The target is a 14-3-3 domain-containing protein from Rotaria sordida.

Target sequence: MPAAHPIRLGQALGFATFYYEILNARELACHLAKEAFDDALAELDTLNEDSYKDSISLMQLLRDNLTLWTNDAFNNNDVNQLEEH

Starting minibinder sequence: MSQIEELKKLKDEAYERGDLGLALVYAMMIIIATASADDKERLKAGKEYAKILPDKEYAKEMIAVLDEAAKNPDPKLAEKLFKKLEEVLKKLNQ

Backbone model:
Amino acid sequence: MPAAHPIRLGQALGFATFYYEILNARELACHLAKEAFDDALAELDTLNEDSYKDSISLMQLLRDNLTLWTNDAFNNNDVNQLEEH
Amino acid sequence: MSQIEELKKLKDEAYERGDLGLALVYAMMIIIATASADDKERLKAGKEYAKILPDKEYAKEMIAVLDEAAKNPDPKLAEKLFKKLEEVLKKLNQ
């Protein structure tokens, strides 16, 4: 299944959200969301017109979540993350 | 909050055009996103998920995995959930 296919993007978004909301694994959630977004961006030309709108919407959701989750981490744990590693 | 409402809109649009696989994916994302929400919202999300599935037993299994994950966070539960979703999507596409 191509990286830009909306089902693959939706599963990636669901998986990243599972890590963020349920497992409280913010860094992994951000990694999964960014990886899915970047892979989809590289393969957008593989979509037909029927899939294109859902793929774009899902990529926007991935980007919005990534921004929110990264901003949250930056505000809350920036110094602690650097020191603990 | 606004993500959940966007997901509901996407789910309804996919369902209305007959794209049940995508509607199912959106419904699952709503369930995951409501894991920290109140019980009423979680129940509503679960009912919408069950409407799309070809087998109500599968809906019960998926919701049970999410409920366990909320109590005992474990990456293996995420993998289990993902594999079950793939199985359901294959059934919808036959």

All structures and binding outcomes here are computed estimates, and none has been tested by experiment.

## Candidate 1: Q3E, I31V, Y49F, A78G

In the starting binder, Gln3 hydrogen-bonds to target Asn65 and Ala78 rests on target Phe15 and Phe18, while Ile31 and Tyr49 make no steady target contact. Can a candidate with Q3E, I31V, Y49F and A78G out-bind this parent sequence?

Prediction: No, it falls short, and the edits are dropped. It has no reliably modeled binding position. Glycine may loosen helix 5 and remove packing against the aromatic rings, but no edit is tested alone.

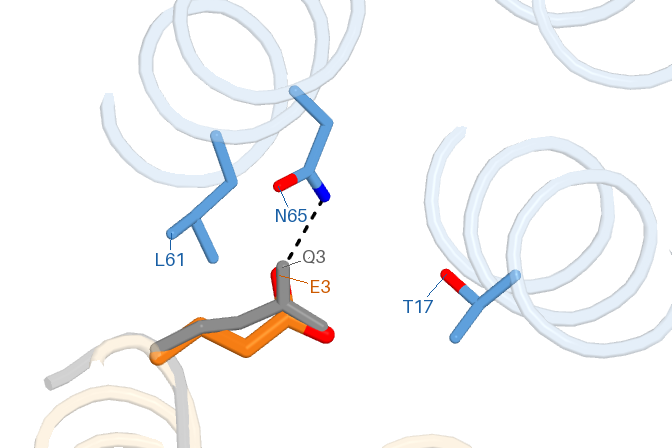
Q3E near target Thr17, Leu61 and Asn65, with the old side chain gray, the new one orange and target residues blue. These views use one predicted model apiece and draw its polar contacts as dashes; the text follows the consensus of the predictions, so the two can differ.

## Candidate 2: V25T, M28F, M29N

On binder helix 2, Val25 touches target Ile7 and Gly10, Met29 touches target Gly10, Leu13 and Leu58, and Met28 has no steady target partner. True or false: the V25T, M28F, M29N candidate and the parent sequence should bind about equally?

Prediction: False; the candidate binds better and becomes the parent sequence. Its Asn29 hydrogen-bonds to the target backbone at Gly10 and Gly14 and still touches Leu13. Binder Thr25 keeps only the Gly10 contact, and Phe28 gains none. Glycines leave a helix backbone accessible, which plausibly suits a short amide, though the three edits share the credit.

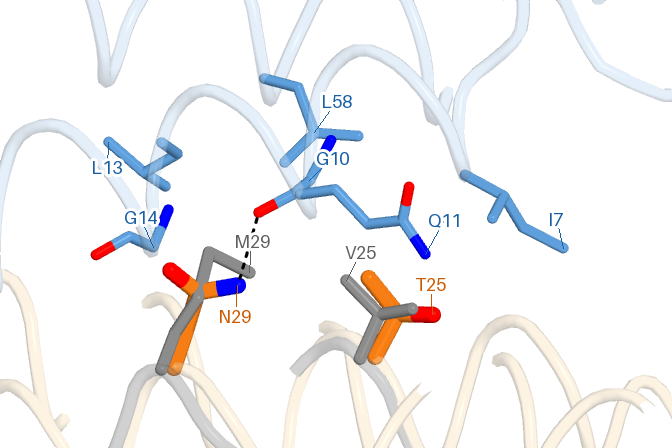
M29N and V25T near target Ile7, Gly10, Leu13, Gly14 and Leu58.

## Candidate 3: N29E

N29E puts a carboxylate in place of the binder amide that bonds to target Gly10 and Gly14. Is it true that this would impair recognition of the target?

Prediction: True, recognition would be severely impaired, so Asn29 stays. No dependable complex emerges. A glutamate side chain cannot donate hydrogen bonds to backbone carbonyls, and burying its charge beside target Leu13 is probably costly.

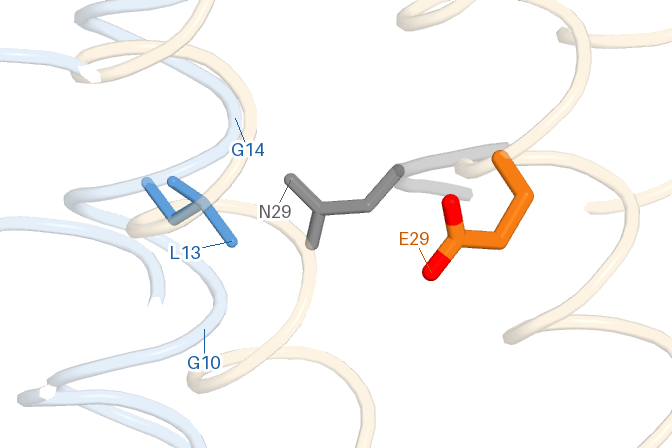
N29E overlaid on the parent's pose, with target Gly10, Leu13 and Gly14.

## Candidate 4: P73I

Binder Pro73 sits in a loop against target Leu23. Does the P73I candidate bind more tightly in the model than the parent sequence?

Prediction: No, binding is essentially unchanged, and Pro73 is kept. Ile73 has no steady target contact, and binder Ala35, Pro75 and Phe82 lose touch with target Ile22, Leu23 and Gly14, respectively. These contacts seem to contribute little here.

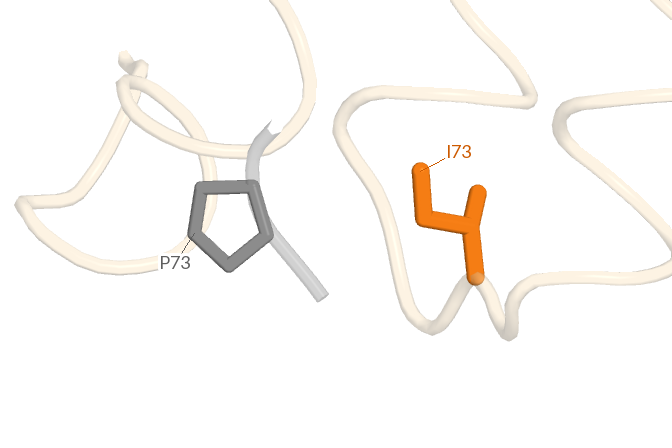
P73I with the old binder overlaid on the new pose and no target residue near enough to draw.

## Candidate 5: L10F, L22I, N29K

Binder Leu10 touches target Ser57, Leu22 lies against target Pro6, Ile7 and Asp54, and Asn29 bonds to the target backbone. Could you tell me whether L10F, L22I and N29K together tend to improve or spoil predicted binding?

Prediction: They tend to spoil it badly, and none is kept. The binder cannot be placed with confidence. A long, charged lysine at the glycine patch is a likely cause, echoing N29E, though the other edits may contribute.

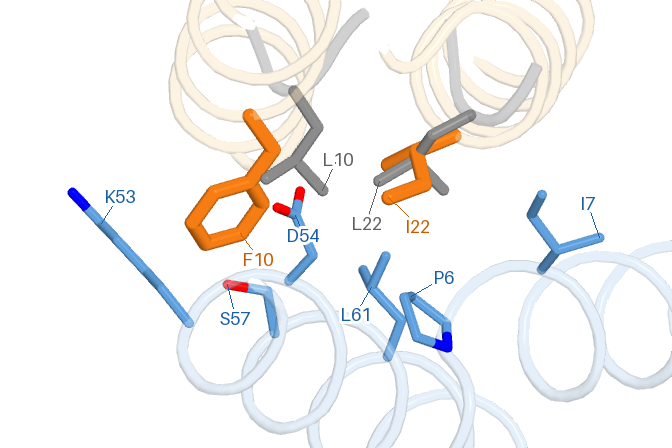
L22I and L10F overlaid on the parent's pose, near target Pro6, Ile7, Asp54 and Ser57.

## Candidate 6: Q3A

Gln3, on binder helix 1, rests against target Leu61 and hydrogen-bonds to target Asn65. Can the Q3A candidate be expected to out-bind the parent sequence?

Prediction: Yes, by a wide margin, and it becomes the parent sequence. Ala3 only grazes those two residues. Elsewhere, binder Ala37 gains a backbone-to-backbone hydrogen bond with target Glu21 and contact with Ile22, and binder Asp38 bonds to target Asn24, while binder Ile32, Ala35 and Pro75 lose some packing. A small, helix-favoring residue may let the binder settle differently, outweighing the lost hydrogen bond.

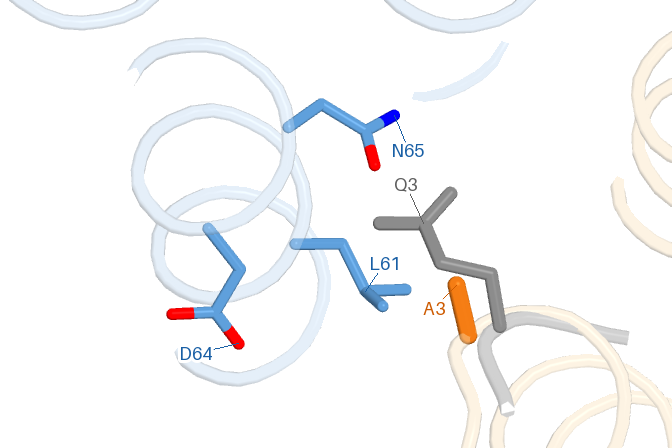
Q3A beside target Leu61, Asp64 and Asn65.

## Candidate 7: L22N, R42K, P75E, F82R

Binder Leu22 meets target Pro6, Ile7 and Asp54, and Arg42 forms a salt bridge with target Glu21. Binder Pro75 touches target Tyr19, and Phe82 covers target Gln11, Gly14 and Phe15. True or false: with L22N, R42K, P75E and F82R, modeled binding stays about equal to the parent's?

Prediction: False; the candidate binds far worse and is set aside. Its placement on the target is uncertain. Polar and charged groups probably suit these largely nonpolar patches poorly.

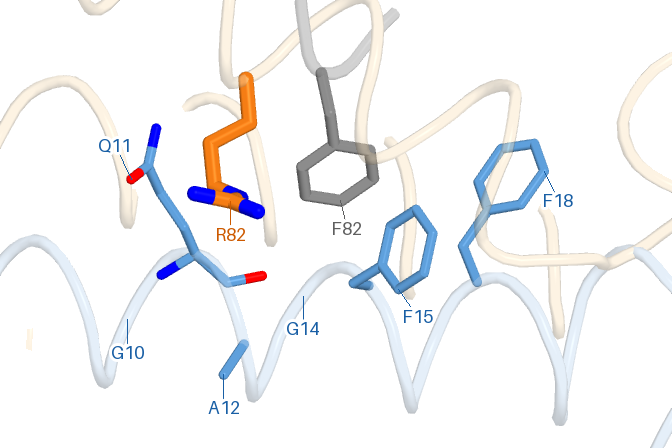
F82R overlaid on the parent's pose, near target Gln11, Gly14, Phe15 and Phe18.

## Candidate 8: R17H, L22R, I32N, P75F

Binder Arg17 pairs with target Asp54, which binder Leu22 also touches along with Pro6 and Ile7. Binder Ile32 lies on target Thr17 and Phe18, and Pro75 on target Tyr19. Is it true that R17H, L22R, I32N and P75F would impair recognition?

Prediction: True, and greatly, so the parent sequence stands. Modeling finds no convincing bound arrangement. Giving up a salt-bridging arginine and two hydrophobic side chains could explain this, but their effects cannot be separated.

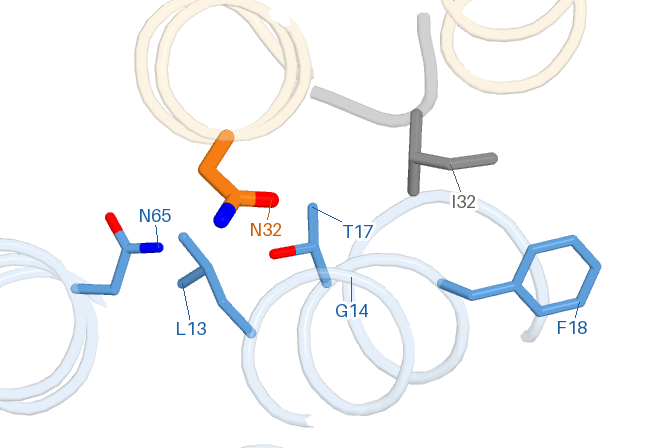
I32N overlaid on the parent's pose, near target Gly14, Thr17 and Phe18.

## Candidate 9: E6D, I32P, A69P, L89Q

In the binder, Glu6 touches target Leu61, Ile32 touches target Thr17 and Phe18, Ala69 grazes target Phe18 and Ile22, and Leu89 meets target Gln11. Should the E6D, I32P, A69P, L89Q candidate bind more tightly than the parent sequence?

Prediction: No; binding is much weaker, and the edits are discarded. Binder Pro32 keeps its partners and Gln89 hydrogen-bonds to target Gln11, but Asp6 only brushes target Leu61, and Pro69 only target Ile22. Proline lacks a backbone amide hydrogen, so it may distort binder helices 2 and 4.

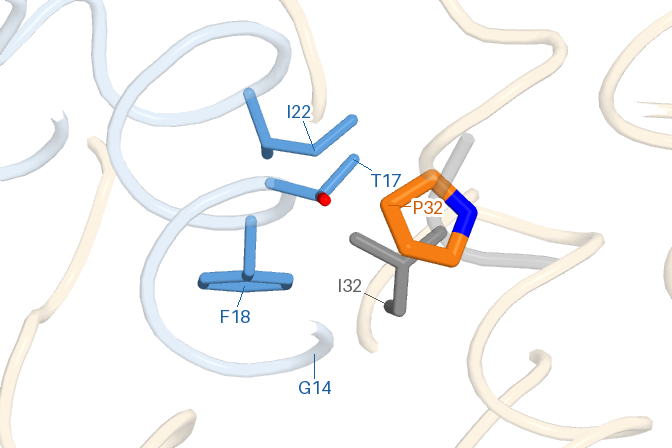
I32P beside target Gly14, Thr17, Phe18 and Ile22.

## Candidate 10: E6D, T25S, P73V, F82Y

Binder Glu6, Thr25 and Pro73 touch target Leu61, Gly10 and Leu23, respectively, and binder Phe82 covers target Gln11, Gly14 and Phe15. Would you expect E6D, T25S, P73V and F82Y to improve or spoil binding?

Prediction: They tend to spoil it severely and are not carried forward. No trustworthy complex is found. Shorter side chains at 6 and 25 may lose packing, and the tyrosine hydroxyl may be hard to bury.

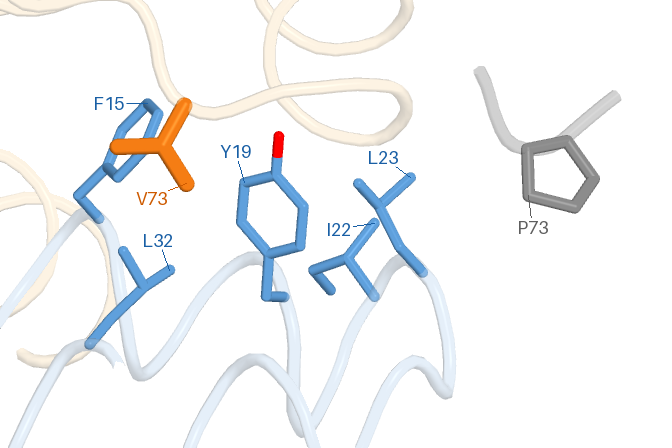
P73V overlaid on the parent's pose, near target Tyr19, Ile22 and Leu23.

## Candidate 11: E6K, S36T, N93S

In the binder, Glu6 rests on target Leu61, loop residue Ser36 skims target Glu21 and Ile22, and Asn93 has no steady target contact. Can the E6K, S36T, N93S candidate out-bind the parent sequence in the model?

Prediction: No, it falls far short and is dropped. Binder Lys6 keeps its Leu61 contact and adds a salt bridge to target Asp64, while Thr36 barely reaches target Glu21. Binder Ile32 and Leu66 gain packing, but Ala37 and Asp38 lose their target contacts. A new salt bridge evidently does not guarantee a gain.

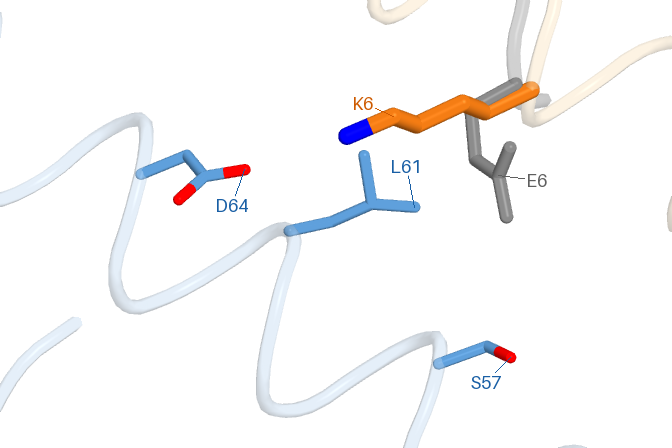
E6K beside target Ser57, Leu61 and Asp64.

## Candidate 12: L85Q

Leu85, on binder helix 5, makes only glancing contact with target Gln11. True or false: the L85Q candidate and the parent sequence should bind about equally?

Prediction: True, about equally, and the parent sequence is retained. Gln85 is just as peripheral, which may explain the tolerance. The contacts of binder Ala37 and Asp38 disappear, perhaps offset by a salt bridge from binder Glu13 to target Lys53 and renewed packing by binder Ile32 and Ala35.

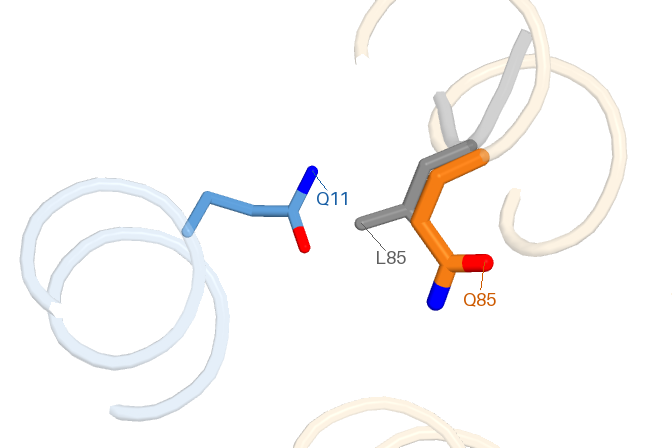
L85Q beside target Gln11.

## Candidate 13: E6K

E6K alone reverses the charge of binder Glu6, which lies against target Leu61. Is it true that this would impair recognition?

Prediction: True, recognition would be strongly impaired, and the edit is not adopted. Lys6 touches target Leu61 but forms no salt bridge. Binder Leu22 loses target Ile7 and binder Ala37 loses its contacts, while binder Ile32, Ala35 and Ala69 gain packing. These mixed shifts do not clearly explain so large a drop.

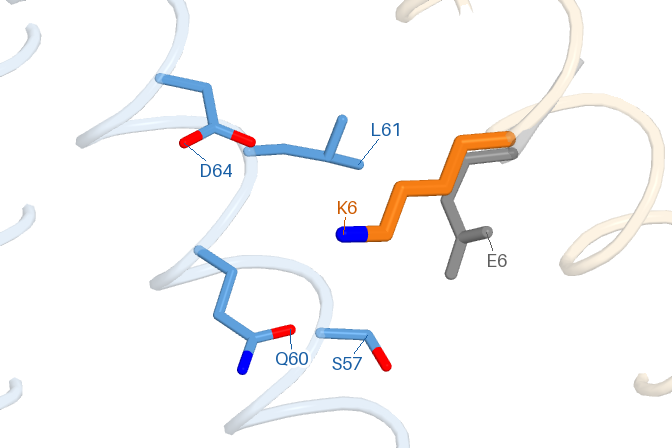
E6K with target Ser57, Gln60, Leu61 and Asp64.

## Candidate 14: E6K, S36T, K40E, L85Q

In the binder, Glu6 touches target Leu61, Ser36 skims target Glu21 and Ile22, and Leu85 grazes target Gln11. Lys40, on binder helix 3, has no steady target partner. Is the E6K, S36T, K40E, L85Q candidate expected to bind more tightly than the parent sequence?

Prediction: Yes, it binds more tightly and becomes the parent sequence. Binder Lys6 touches target Leu61 and pairs with Asp64, while binder Thr36 hydrogen-bonds to target Glu21. Binder Ile32, Ala35 and Ala69 gain packing as Ala37 and Asp38 let go. Since E6K hurts alone and L85Q alone is neutral, the benefit seems to depend on the combination. K40E is the only previously untried edit, but it is not isolated.

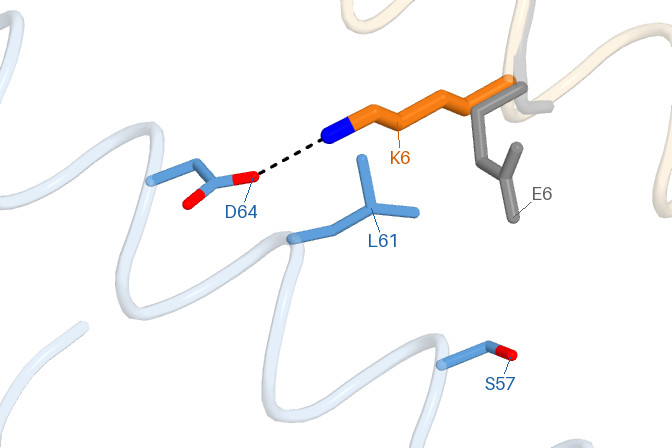
E6K near target Ser57, Leu61 and Asp64.

## Candidate 15: A35V

Binder loop residue Ala35 nestles against target Ile22. Could you say whether A35V tends to improve or spoil modeled binding?

Prediction: It tends to spoil it, so Ala35 stays. Val35 still touches target Ile22, leaving the loss unexplained by contacts. A branched side chain may crowd the site or strain the loop.

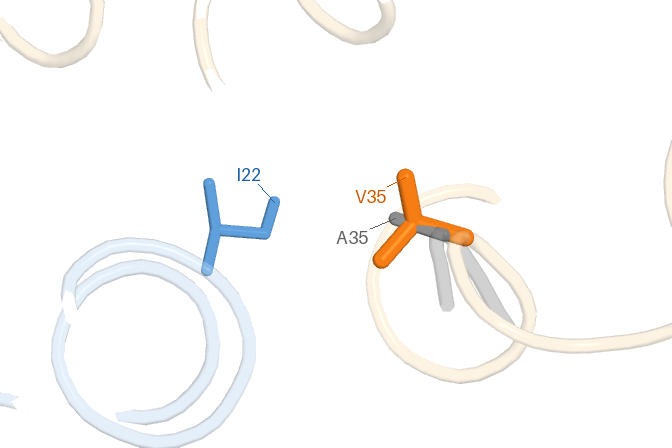
A35V beside target Ile22.

## Candidate 16: Y26H, N29Q, Q85N

Binder Tyr26 hydrogen-bonds to target Asp54 and leans on Leu58. Binder Asn29 bonds to target Gly10 and Gly14, and Gln85 grazes target Gln11. Can the Y26H, N29Q, Q85N candidate be expected to out-bind the parent sequence?

Prediction: No, it falls far short, and the parent sequence stands. All those contacts persist, and Gln29 adds packing against target Gly10, so the contacts do not explain the result. Altered side-chain lengths might preserve the bonds at the cost of strain.

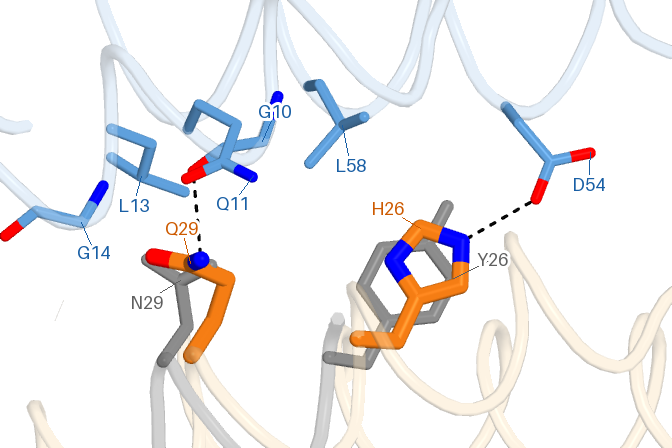
N29Q and Y26H near target Gly10, Leu13, Gly14, Asp54 and Leu58.

## Candidate 17: K6R

Binder Lys6 lies along target Leu61 and forms a salt bridge with target Asp64. True or false: the K6R candidate and the parent sequence should bind about equally?

Prediction: True, about equally, and Lys6 is kept. Arg6 makes the same contacts, probably because both residues offer a nonpolar stem with a positive tip.

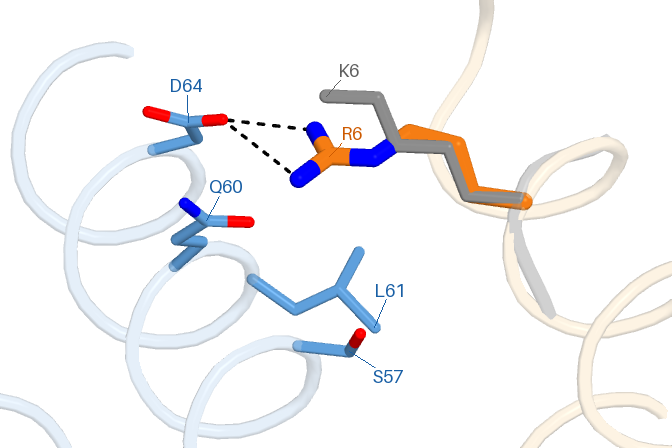
K6R with target Ser57, Gln60, Leu61 and Asp64.

## What does this target want from a binder?

The best design is candidate 14, which carries Q3A, E6K, V25T, M28F, M29N, S36T, K40E and L85Q. Its interface is confidently modeled, and it is predicted to bind far better than the starting design.

Final sequence: MSAIEKLKKLKDEAYERGDLGLALTYAFNIIIATATADDEERLKAGKEYAKILPDKEYAKEMIAVLDEAAKNPDPKLAEKLFKKQEEVLKKLNQ

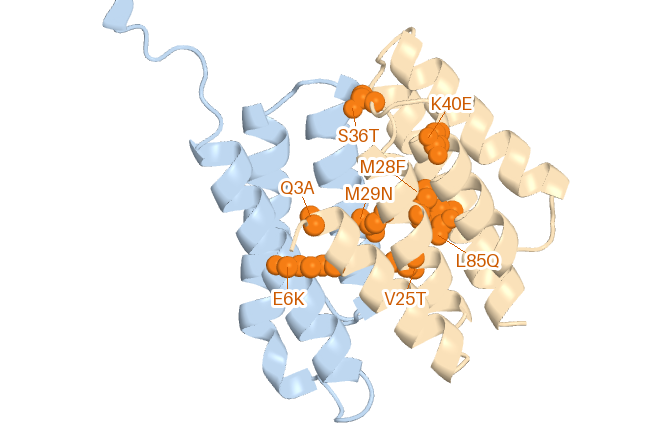
The whole final complex, with the target pale blue, the binder pale orange and side chains that differ from the start as orange spheres.

The predictions favor a short, neutral amide at binder position 29, bonding to the target backbone at Gly10 and Gly14, with binder Thr25 alongside. Around it they favor nonpolar packing, with binder Leu22 on target Pro6, and binder Ile32, Ala78, Leu81 and Phe82 around target Phe18. Binder Arg17 and Tyr26 supply a charge and a hydrogen bond for target Asp54. Support for most of these positions comes from modeled contacts and grouped edits.

Toward the edges, the predictions favor alanine at binder positions 3 and 35, while 73 and 85 tolerate the single edits tried. Lysine or arginine at 6 can pair with target Asp64, but is favored only in the company of binder Thr36, which bonds to target Glu21, together with binder Glu40 and Gln85. The predictions argue against charge at 29 and valine at 35 and, less directly, against new prolines within helices or polar replacements at 22, 32 and 82.